Changing a nanobody against YwiB

The target was the beta-barrel protein YwiB from Clostridia: MGKKAIINVKSSISGDEEDLIEVVTPGKFYKTEEGFKVEYDETKISGMEDTHTIMIIREKSFDLIRIGSTETTMEFKKNHESISLYKTPYGVMEICINTKKLEINMTDDGGTISTFYNLHIEGQQPLKTKLIVDIKAD

The starting nanobody, numbered sequentially along its chain, was: QVQLVESGGGLVQAGGSLRLSCAASGSTRSLIEMGWYRQAPGKQRDFLAVILVNGRTNYADSVKGRFTISRDNAKNTAYLQMNSLKVEDTAVYYCAAKNILFSNVRYWGQGTQVTVSS

Predicted complex (target, then binder):
């Protein structure tokens, strides 16, 4: 069964630390055969009410899966380009995740994921993005 | 952070038109959508229209055909053209925007009053 956990997510555009967005959410933390799983419900703060978030964490990759009013799968793996659909209540957009750096440090009590990636939204210039996820179980 | 400032509200006779503007400033490069909502006294804030970064639009049934949302990317500004206004359209109109960083944060403007007289 899963442990109670606190998930701290910090995201920003690289080089603009004044626009750091931090969300802290309670959730569940599981050990799996190939790594770990984290899940939690999104809230009004994240702008994705009625959305459930699942993170599948492996030694050198992780996936973020959103199900509900926001639906997407974001795949993060160093030197990997992932193209997926980002579905909202108002429409669908294609996104591309190009992972430049990825560090995953996990134990049975949680850990840290850090990544730099390019986010390309259909019709826009790519965004250099930084993401840090901190997980504290129990 | 993103700041949203609405303008263009005011008093108008029924059957008339108004154009609202919403100027976005700050970290606008990550915005995935901009939209308009309204709230009459004692009522919930209602969705009206949204424009996605790829140009797709969506409208509430109550305003479809009368209201048009558009966006000027160079000015980071969204517009709401409101035609054939009715007394029932009287409300405070709010601009909203949402980013697409790993945590989608929603931002709201301060609102602008629209009053439609008969």
């Amino acid at each position: 069964m899963g442990k109670k956990a606190i998930i701290n997510v910090k995201s920003s555009i690289s080089g603009d630390e004044e626009d750091l967005i931090e969300v802290v959410t309670p959730g569940k933390f599981y050990k799996t055969e190939e790594g770990f799983k984290v899940e939690y419900d999104e809230t009004k703060i994240s702008g994705m009410e009625d959305t459930h978030t699942i993170m599948i964490i492996r030694e050198k990759s992780f996936d973020l899966i959103r199900i509900g009013s926001t639906e997407t799968t974001m795949e993060f793996k160093k030197n990997h380009e992932s193209i997926s659909l980002y579905k909202t209540p108002y429409g669908v957009m294609e996104i591309c995740i190009n992972t430049k750096k990825l560090e995953i440090n996990m134990t049975d009590d949680g850990g840290t994921i850090s990544t730099f990636y390019n986010l390309h939204i259909e019709g826009q210039q790519p965004l250099k993005t930084k993401l840090i996820v901190d997980i504290k179980a129990d | 952070q993103v700041q949203l400032v609405e303008s263009g509200g005011g008093l108008v006779q029924a059957g008339g038109s108004l154009r609202l503007s919403c100027a976005a400033s700050g970290s606008t490069r990550s915005l995935i959508e901009m939209g308009w909502y309204r709230q009459a006294p004692g009522k919930q804030r209602d969705f009206l229209a949204v424009i996605l970064v790829n140009g797709r639009t969506n409208y509430a049934d109550s305003v479809k055909g009368r209201f048009t949302i558009s966006r000027d990317n160079a000015k980071n500004t969204a517009y709401l053209q409101m035609n054939s206004l009715k007394v029932e359209d009287t409300a405070v109109y709010y601009c909203a925007a949402k980013n697409i960083l790993f945590s989608n944060v929603r931002y709201w403007g301060q609102g602008t009053q629209v009053t439609v007289s008969s």

The structures and binding outcomes described here are predictions, with no experimental measurements behind them.

1. The first variant combined I32T in CDR1 with F102R in CDR3. I32 had touched target Y86 and M93, while F102 sat among hydrophobic target residues including V9, L64 and F76. Predicted binding improved, and this variant became the template for further substitutions. The nanobody shifted, T32 added a hydrogen bond to Y86, and R102 lay against target I21 and V23, forming a salt bridge with E42. Either polar contact could have helped.

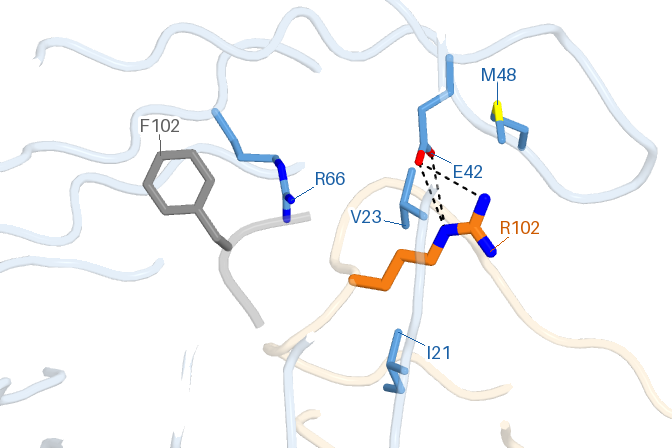
F102R near target I21, V23 and E42 (blue), with the old side chain (gray) overlaid on the pose of the new one (orange). Only one of the repeated predictions is pictured each time, with dashes for its possible hydrogen bonds; the text counts only contacts that most of the models share.

2. E33D shortened a CDR1 side chain that only grazed target T88 and Y90. It reduced predicted binding. D33 made no lasting contact, so glutamate's extra reach may have mattered, although such faint contacts explain little.

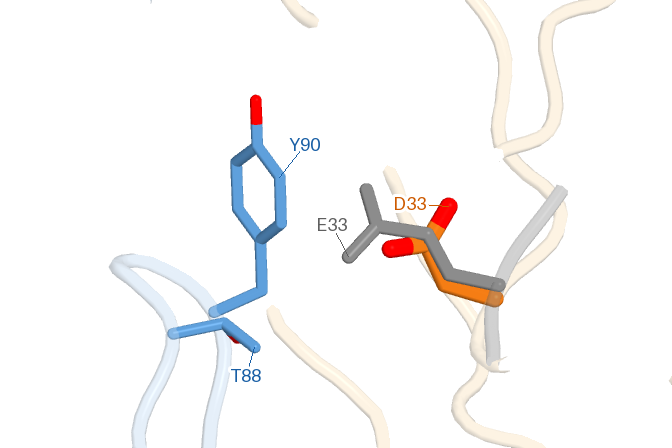
E33D beside target T88 and Y90.

3. E33Q neutralized that same residue, while S103Y replaced a CDR3 serine that hydrogen-bonded to target R66 and touched T70 and Y86. Predicted binding was reduced. Q33 still brushed its neighbors, but Y103 merely rested against R66, and binder I100 lost target I95. The bulky ring may have disturbed the loop, though the lost charge could also have counted.

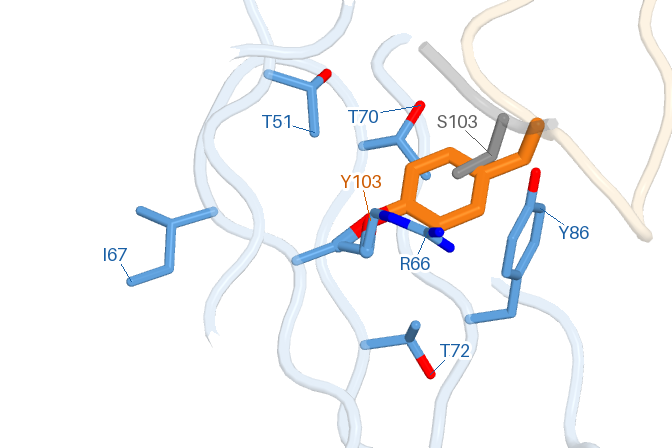
S103Y among target R66, T70 and Y86.

4. R29Y exchanged a CDR1 arginine that lay against target I13 and formed a salt bridge with D16. The result was a large reduction in predicted binding. Y29 found no stable partner, and the bridge from binder R102 to target E42 also disappeared. Losing both charge pairs was a plausible cause.

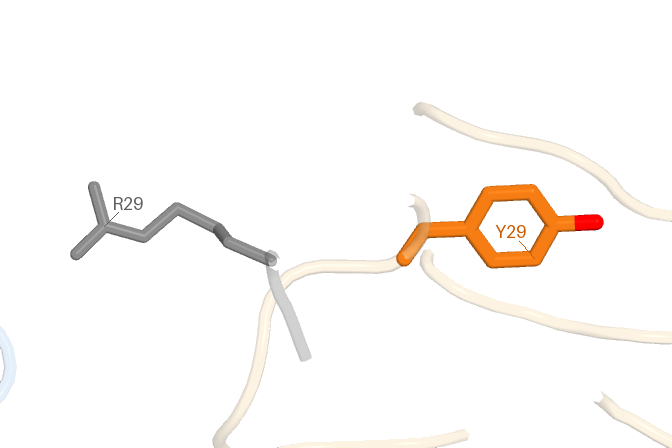
R29Y, with the old binder overlaid on the new pose and no target residue near enough to draw.

5. R29Y returned alongside I100V, which trimmed a CDR3 residue nestled against target Y86, I95, L119 and I121. Together they reduced predicted binding. This time Y29 touched target I13 and L127, perhaps softening the loss, but it could not replace the salt bridge. The smaller V100 no longer reached I95.

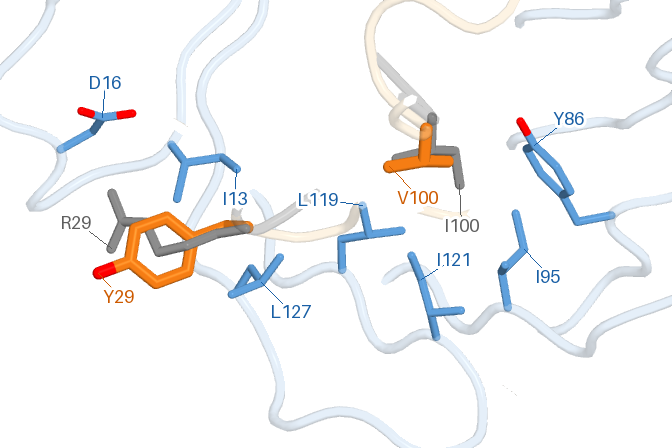
I100V and R29Y with target I13, D16, Y86, I95 and L127.

6. V53K and R102K introduced lysines. V53, in CDR2, had touched target M93 and Q124, while R102 contacted I21, V23 and E42. Predicted binding was reduced. K53 kept only Q124, and K102 retained the hydrophobic contacts without the salt bridge. Positive charge alone apparently did not reproduce arginine's interactions, though either substitution could have been responsible.

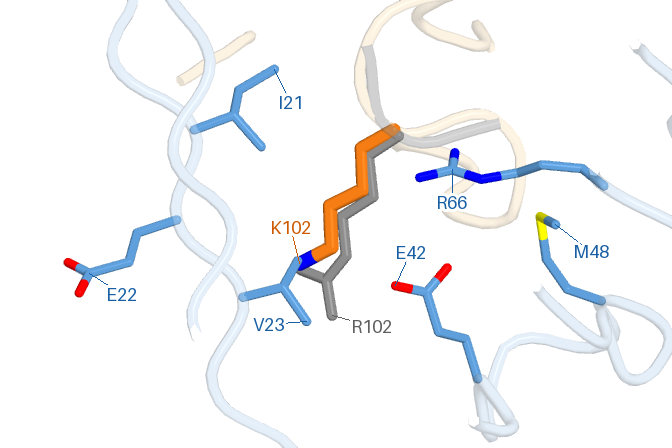
R102K near target I21, V23 and E42.

7. V53S and S103P replaced the valine beside target M93 and Q124 and the serine bonded to target R66. The pair improved predicted binding and was carried into the template. In a shifted pose, S53 hydrogen-bonded to the backbone of target E122, and P103 settled against M48 and T70. Binder R29 now touched target Q125 and bonded to the P126 backbone. The new hydroxyl, a stiffer CDR3 or both may have favored this arrangement.

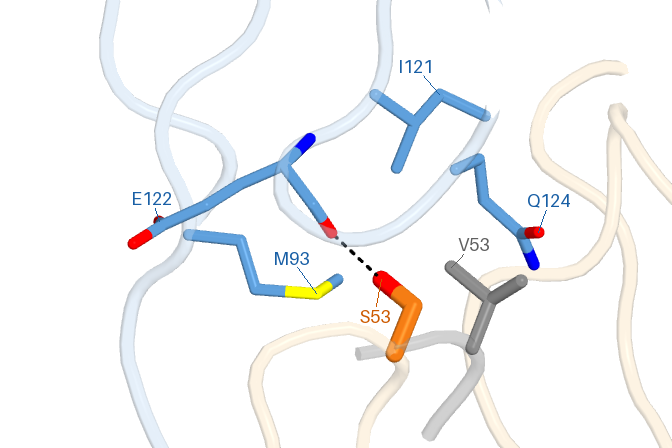
V53S beside target M93, E122 and Q124.

8. N99H and R102V both altered CDR3, where N99 skimmed target Y86 and R102 now rested on I21 and G47. This variant had reduced predicted binding. H99 made only glancing contacts, V102 kept just I21, and binder R29 let go of target Q125 and P126. Valine's short reach may have contributed, but its effect could not be separated from the histidine's.

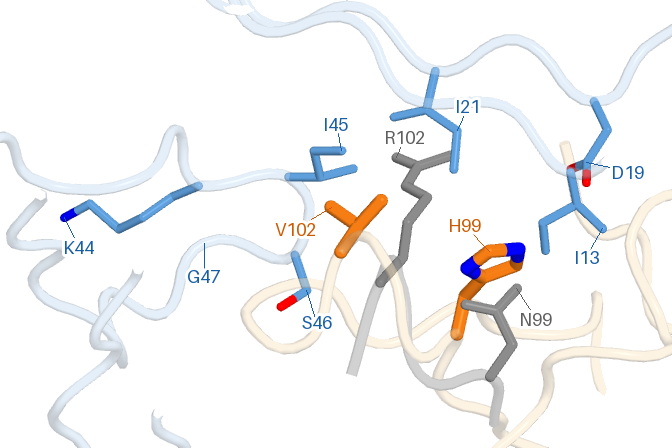
R102V and N99H with target I13, D19, I21 and G47.

9. I100F put an aromatic ring where isoleucine met target Y86, I95, L119 and I121. Predicted binding was essentially unchanged, so the template kept I100. F100 preserved those contacts and also reached target M74, suggesting a hydrophobic patch that accepted extra bulk without rewarding it.

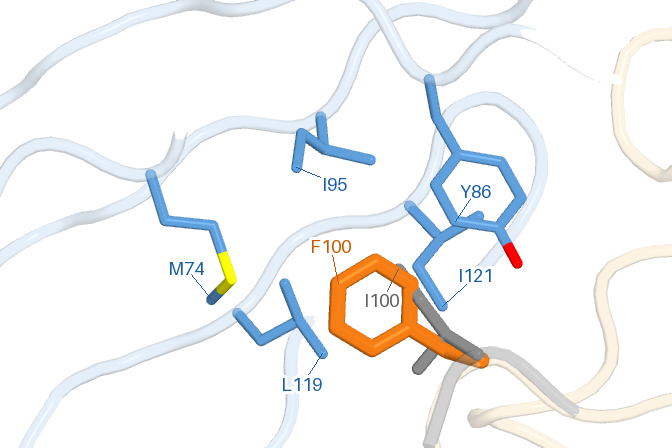
I100F among target M74, Y86, I95, L119 and I121.

10. In CDR2, S53V reverted the serine bonded to the target's E122 backbone, and N58S shortened a residue lying on target Y90. Predicted binding was reduced. S58 still touched Y90 and V53 still touched Q124, but valine has no hydroxyl to offer E122. That missing bond was the most visible explanation, although N58S may have shared the cost.

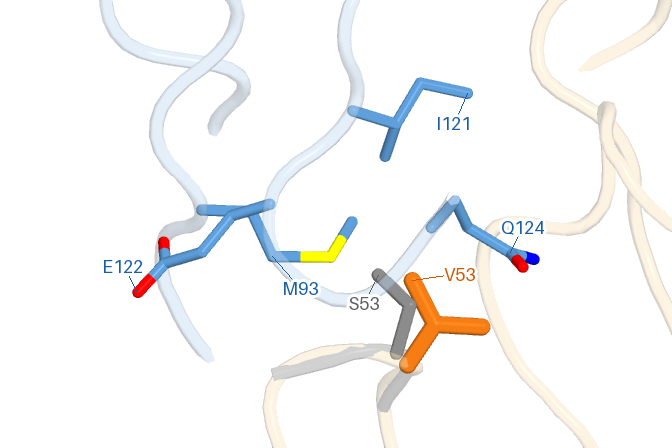
S53V near target E122 and Q124.

11. L52W and S53P changed adjacent CDR2 residues: L52 sat against target Y90, G91 and M93, and S53 supplied the bond to E122. Predicted binding was sharply reduced. W52 kept the same neighbors, while P53 gained packing but lost the hydrogen bond. The pose moved, breaking bonds from binder Q1 and R29 to target D19 and P126. A large ring next to a rigid proline may have been hard to accommodate.

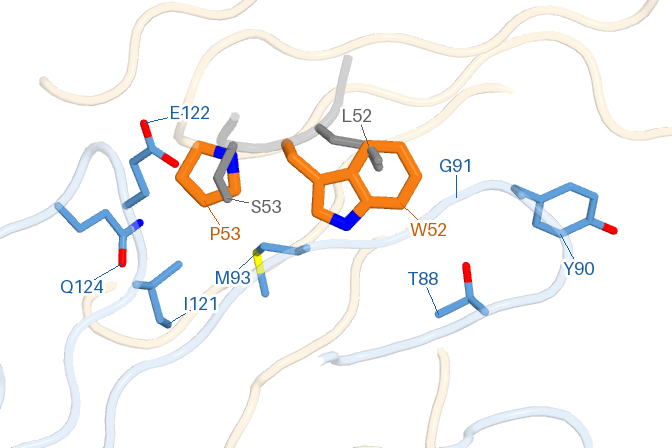
L52W and S53P with target Y90, G91, M93, E122 and Q124.

12. L101F enlarged a CDR3 leucine that touched target I13 and I21. This substitution improved predicted binding and joined the template. F101 kept I13 and traded I21 for target L119, L127 and T129. The broad ring probably covered this largely hydrophobic strand surface more fully.

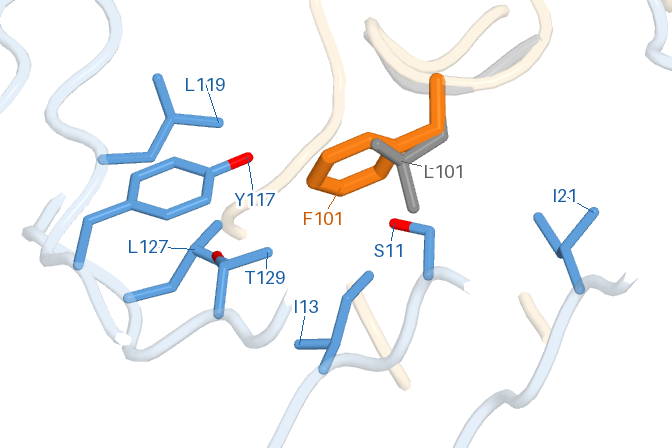
L101F among target I13, I21, L119, L127 and T129.

13. L31M changed a CDR1 residue whose backbone bonded to target Q124, and R102S removed the arginine lying on target I21 and G47. A large reduction in predicted binding followed. M31 kept its backbone bond, while S102 bonded to target S11 and R66 in a shifted pose. Binder R29 regained its salt bridge to target D16, but T28 and R29 lost their contacts along target Q124 to P126, apparently a poor exchange.

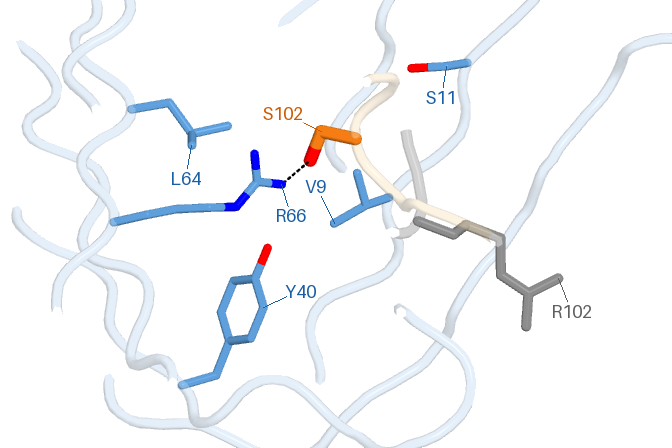
R102S near target S11 and R66, with the old binder overlaid on the new pose.

14. R102W and P103M placed large hydrophobic side chains where arginine had touched target I21 and G47, and proline M48 and T70. Predicted binding was greatly reduced. W102 entered much the same pocket as the original F102, and M103 moved onto target I21, V23 and S46. The nanobody shifted, again losing CDR1 contacts with target Q124 to P126. Filling the pocket seemingly did not repay the rearrangement.

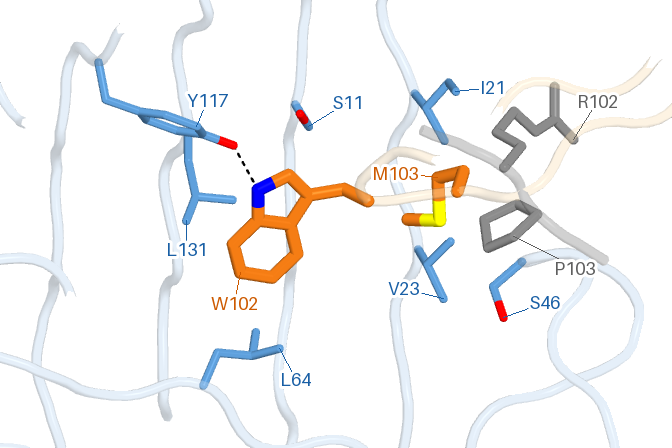
R102W and P103M near target I21, V23, L64 and Y117, with the old binder overlaid on the new pose.

15. S27K replaced a CDR1 serine hydrogen-bonded to target D19. It left predicted binding about the same and was not kept. K27 lay against D19 and formed a salt bridge, probably exchanging one polar interaction for another of similar worth.

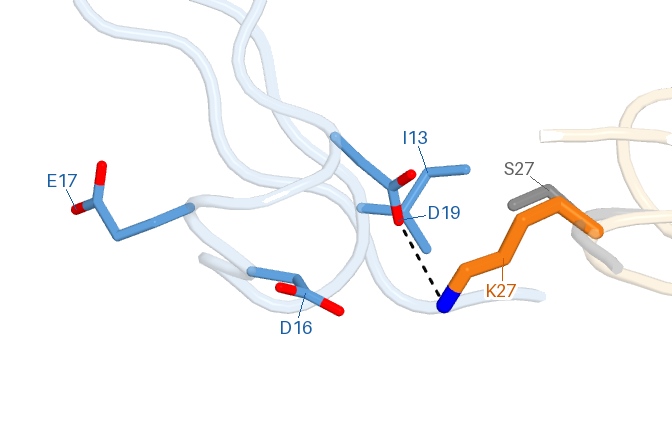
S27K beside target D16, E17 and D19.

16. T28F in CDR1 came with N104D in CDR3. The T28 backbone had bonded to target Q124, while N104 touched target M48 and bonded to the backbones of G47 and E49. The combination reduced predicted binding. F28 had no consistent contact, neighboring R29 lost target Q125 and P126, and D104 ended up beside target E42. Repulsion between the acids, a loosened CDR1 or both could explain the result.

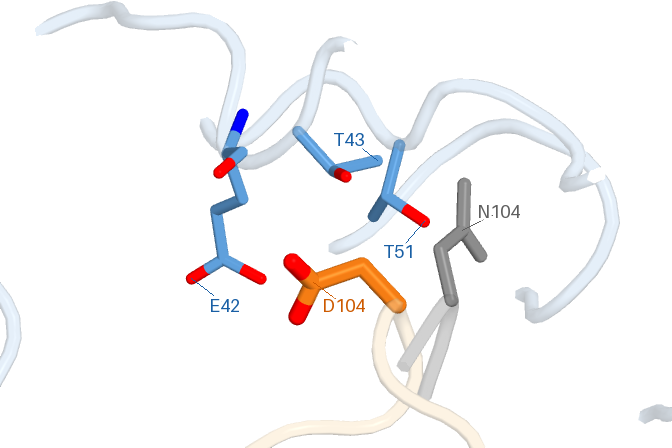
N104D near target E42, T43 and T51, with the old binder overlaid on the new pose.

17. N104S put a smaller, neutral residue in place of the asparagine holding the target's G47 to E49 loop. Predicted binding was effectively unchanged, and the template retained N104. S104 still touched M48 and bonded to the G47 and E49 backbones, so serine appeared able to do the same job.

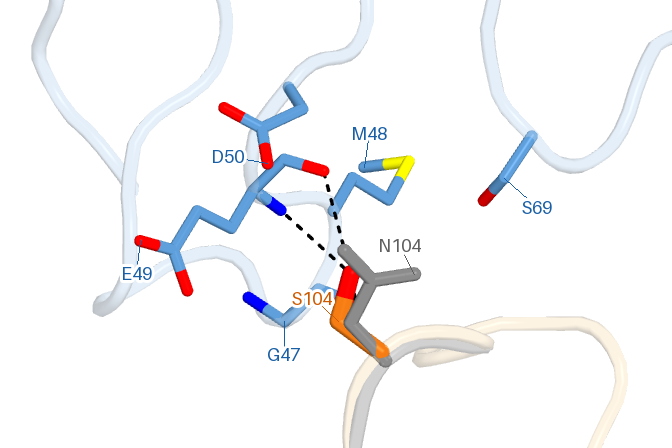
N104S against target G47, M48 and E49.

18. N54T altered a CDR2 asparagine that touched target M93 and hydrogen-bonded to E122 and the V92 backbone. There was no clear change in predicted binding, and the template stood. T54 lost both bonds but stayed against M93 and E122. A new bond from binder R56 to the target's Y90 backbone may have compensated.

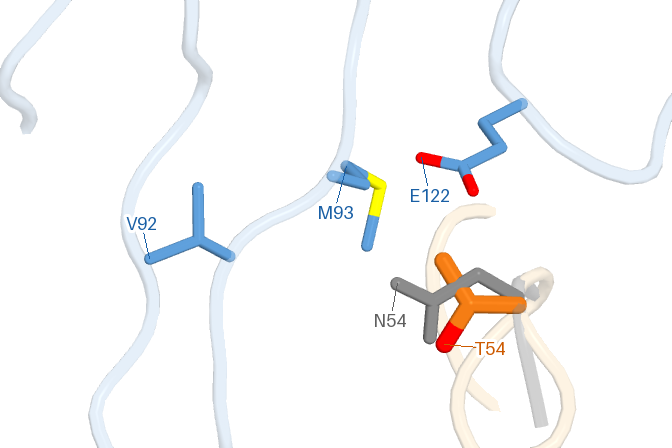
N54T beside target V92, M93 and E122.

The best design was variant 12, carrying I32T, V53S, L101F, F102R and S103P, with predicted binding greatly improved over the start: QVQLVESGGGLVQAGGSLRLSCAASGSTRSLTEMGWYRQAPGKQRDFLAVILSNGRTNYADSVKGRFTISRDNAKNTAYLQMNSLKVEDTAVYYCAAKNIFRPNVRYWGQGTQVTVSS

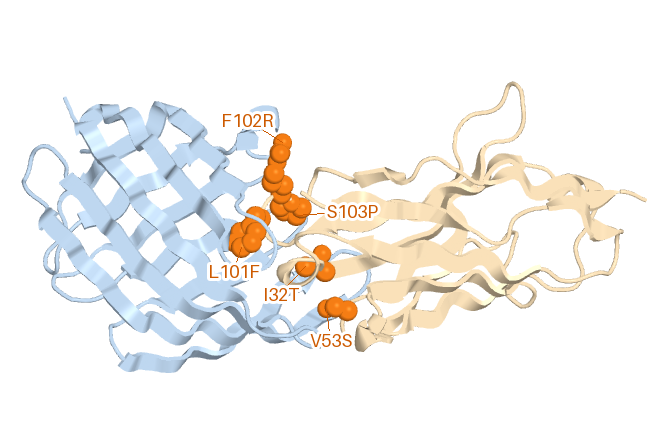
The final complex, with the target pale blue, the binder pale orange and side chains that differ from the start as orange spheres.

Against YwiB, the predictions favored a CDR3 that laid hydrophobic side chains across the target's strands: isoleucine or phenylalanine at binder position 100, and phenylalanine at 101, the only gain traced to a single substitution. They also favored arginine at 102 and proline at 103, though these positions only ever changed alongside another. Position 104 accepted neutral asparagine or serine against the target's G47 to E49 loop.

In CDR1, the favored binder kept R29 and E33, set T32 against target Y86 and M93, and held target Q124 to P126 through T28, R29 and L31. In CDR2, L52 covered target Y90 and M93, while a small hydroxyl side chain at 53 reached the target's E122 backbone. Binder positions 27 and 54 tolerated lysine and threonine, respectively.

The predictions argued against tyrosine at 29 and aspartate at 33. With less certainty, since the substitutions came in pairs, they also disfavored bulky residues at 52 and 103, proline at 53, an aromatic ring at 102 and an acid at 104. Once R29 had settled against target Q125 and P126, every variant that dislodged it had reduced predicted binding, whatever contacts it gained elsewhere.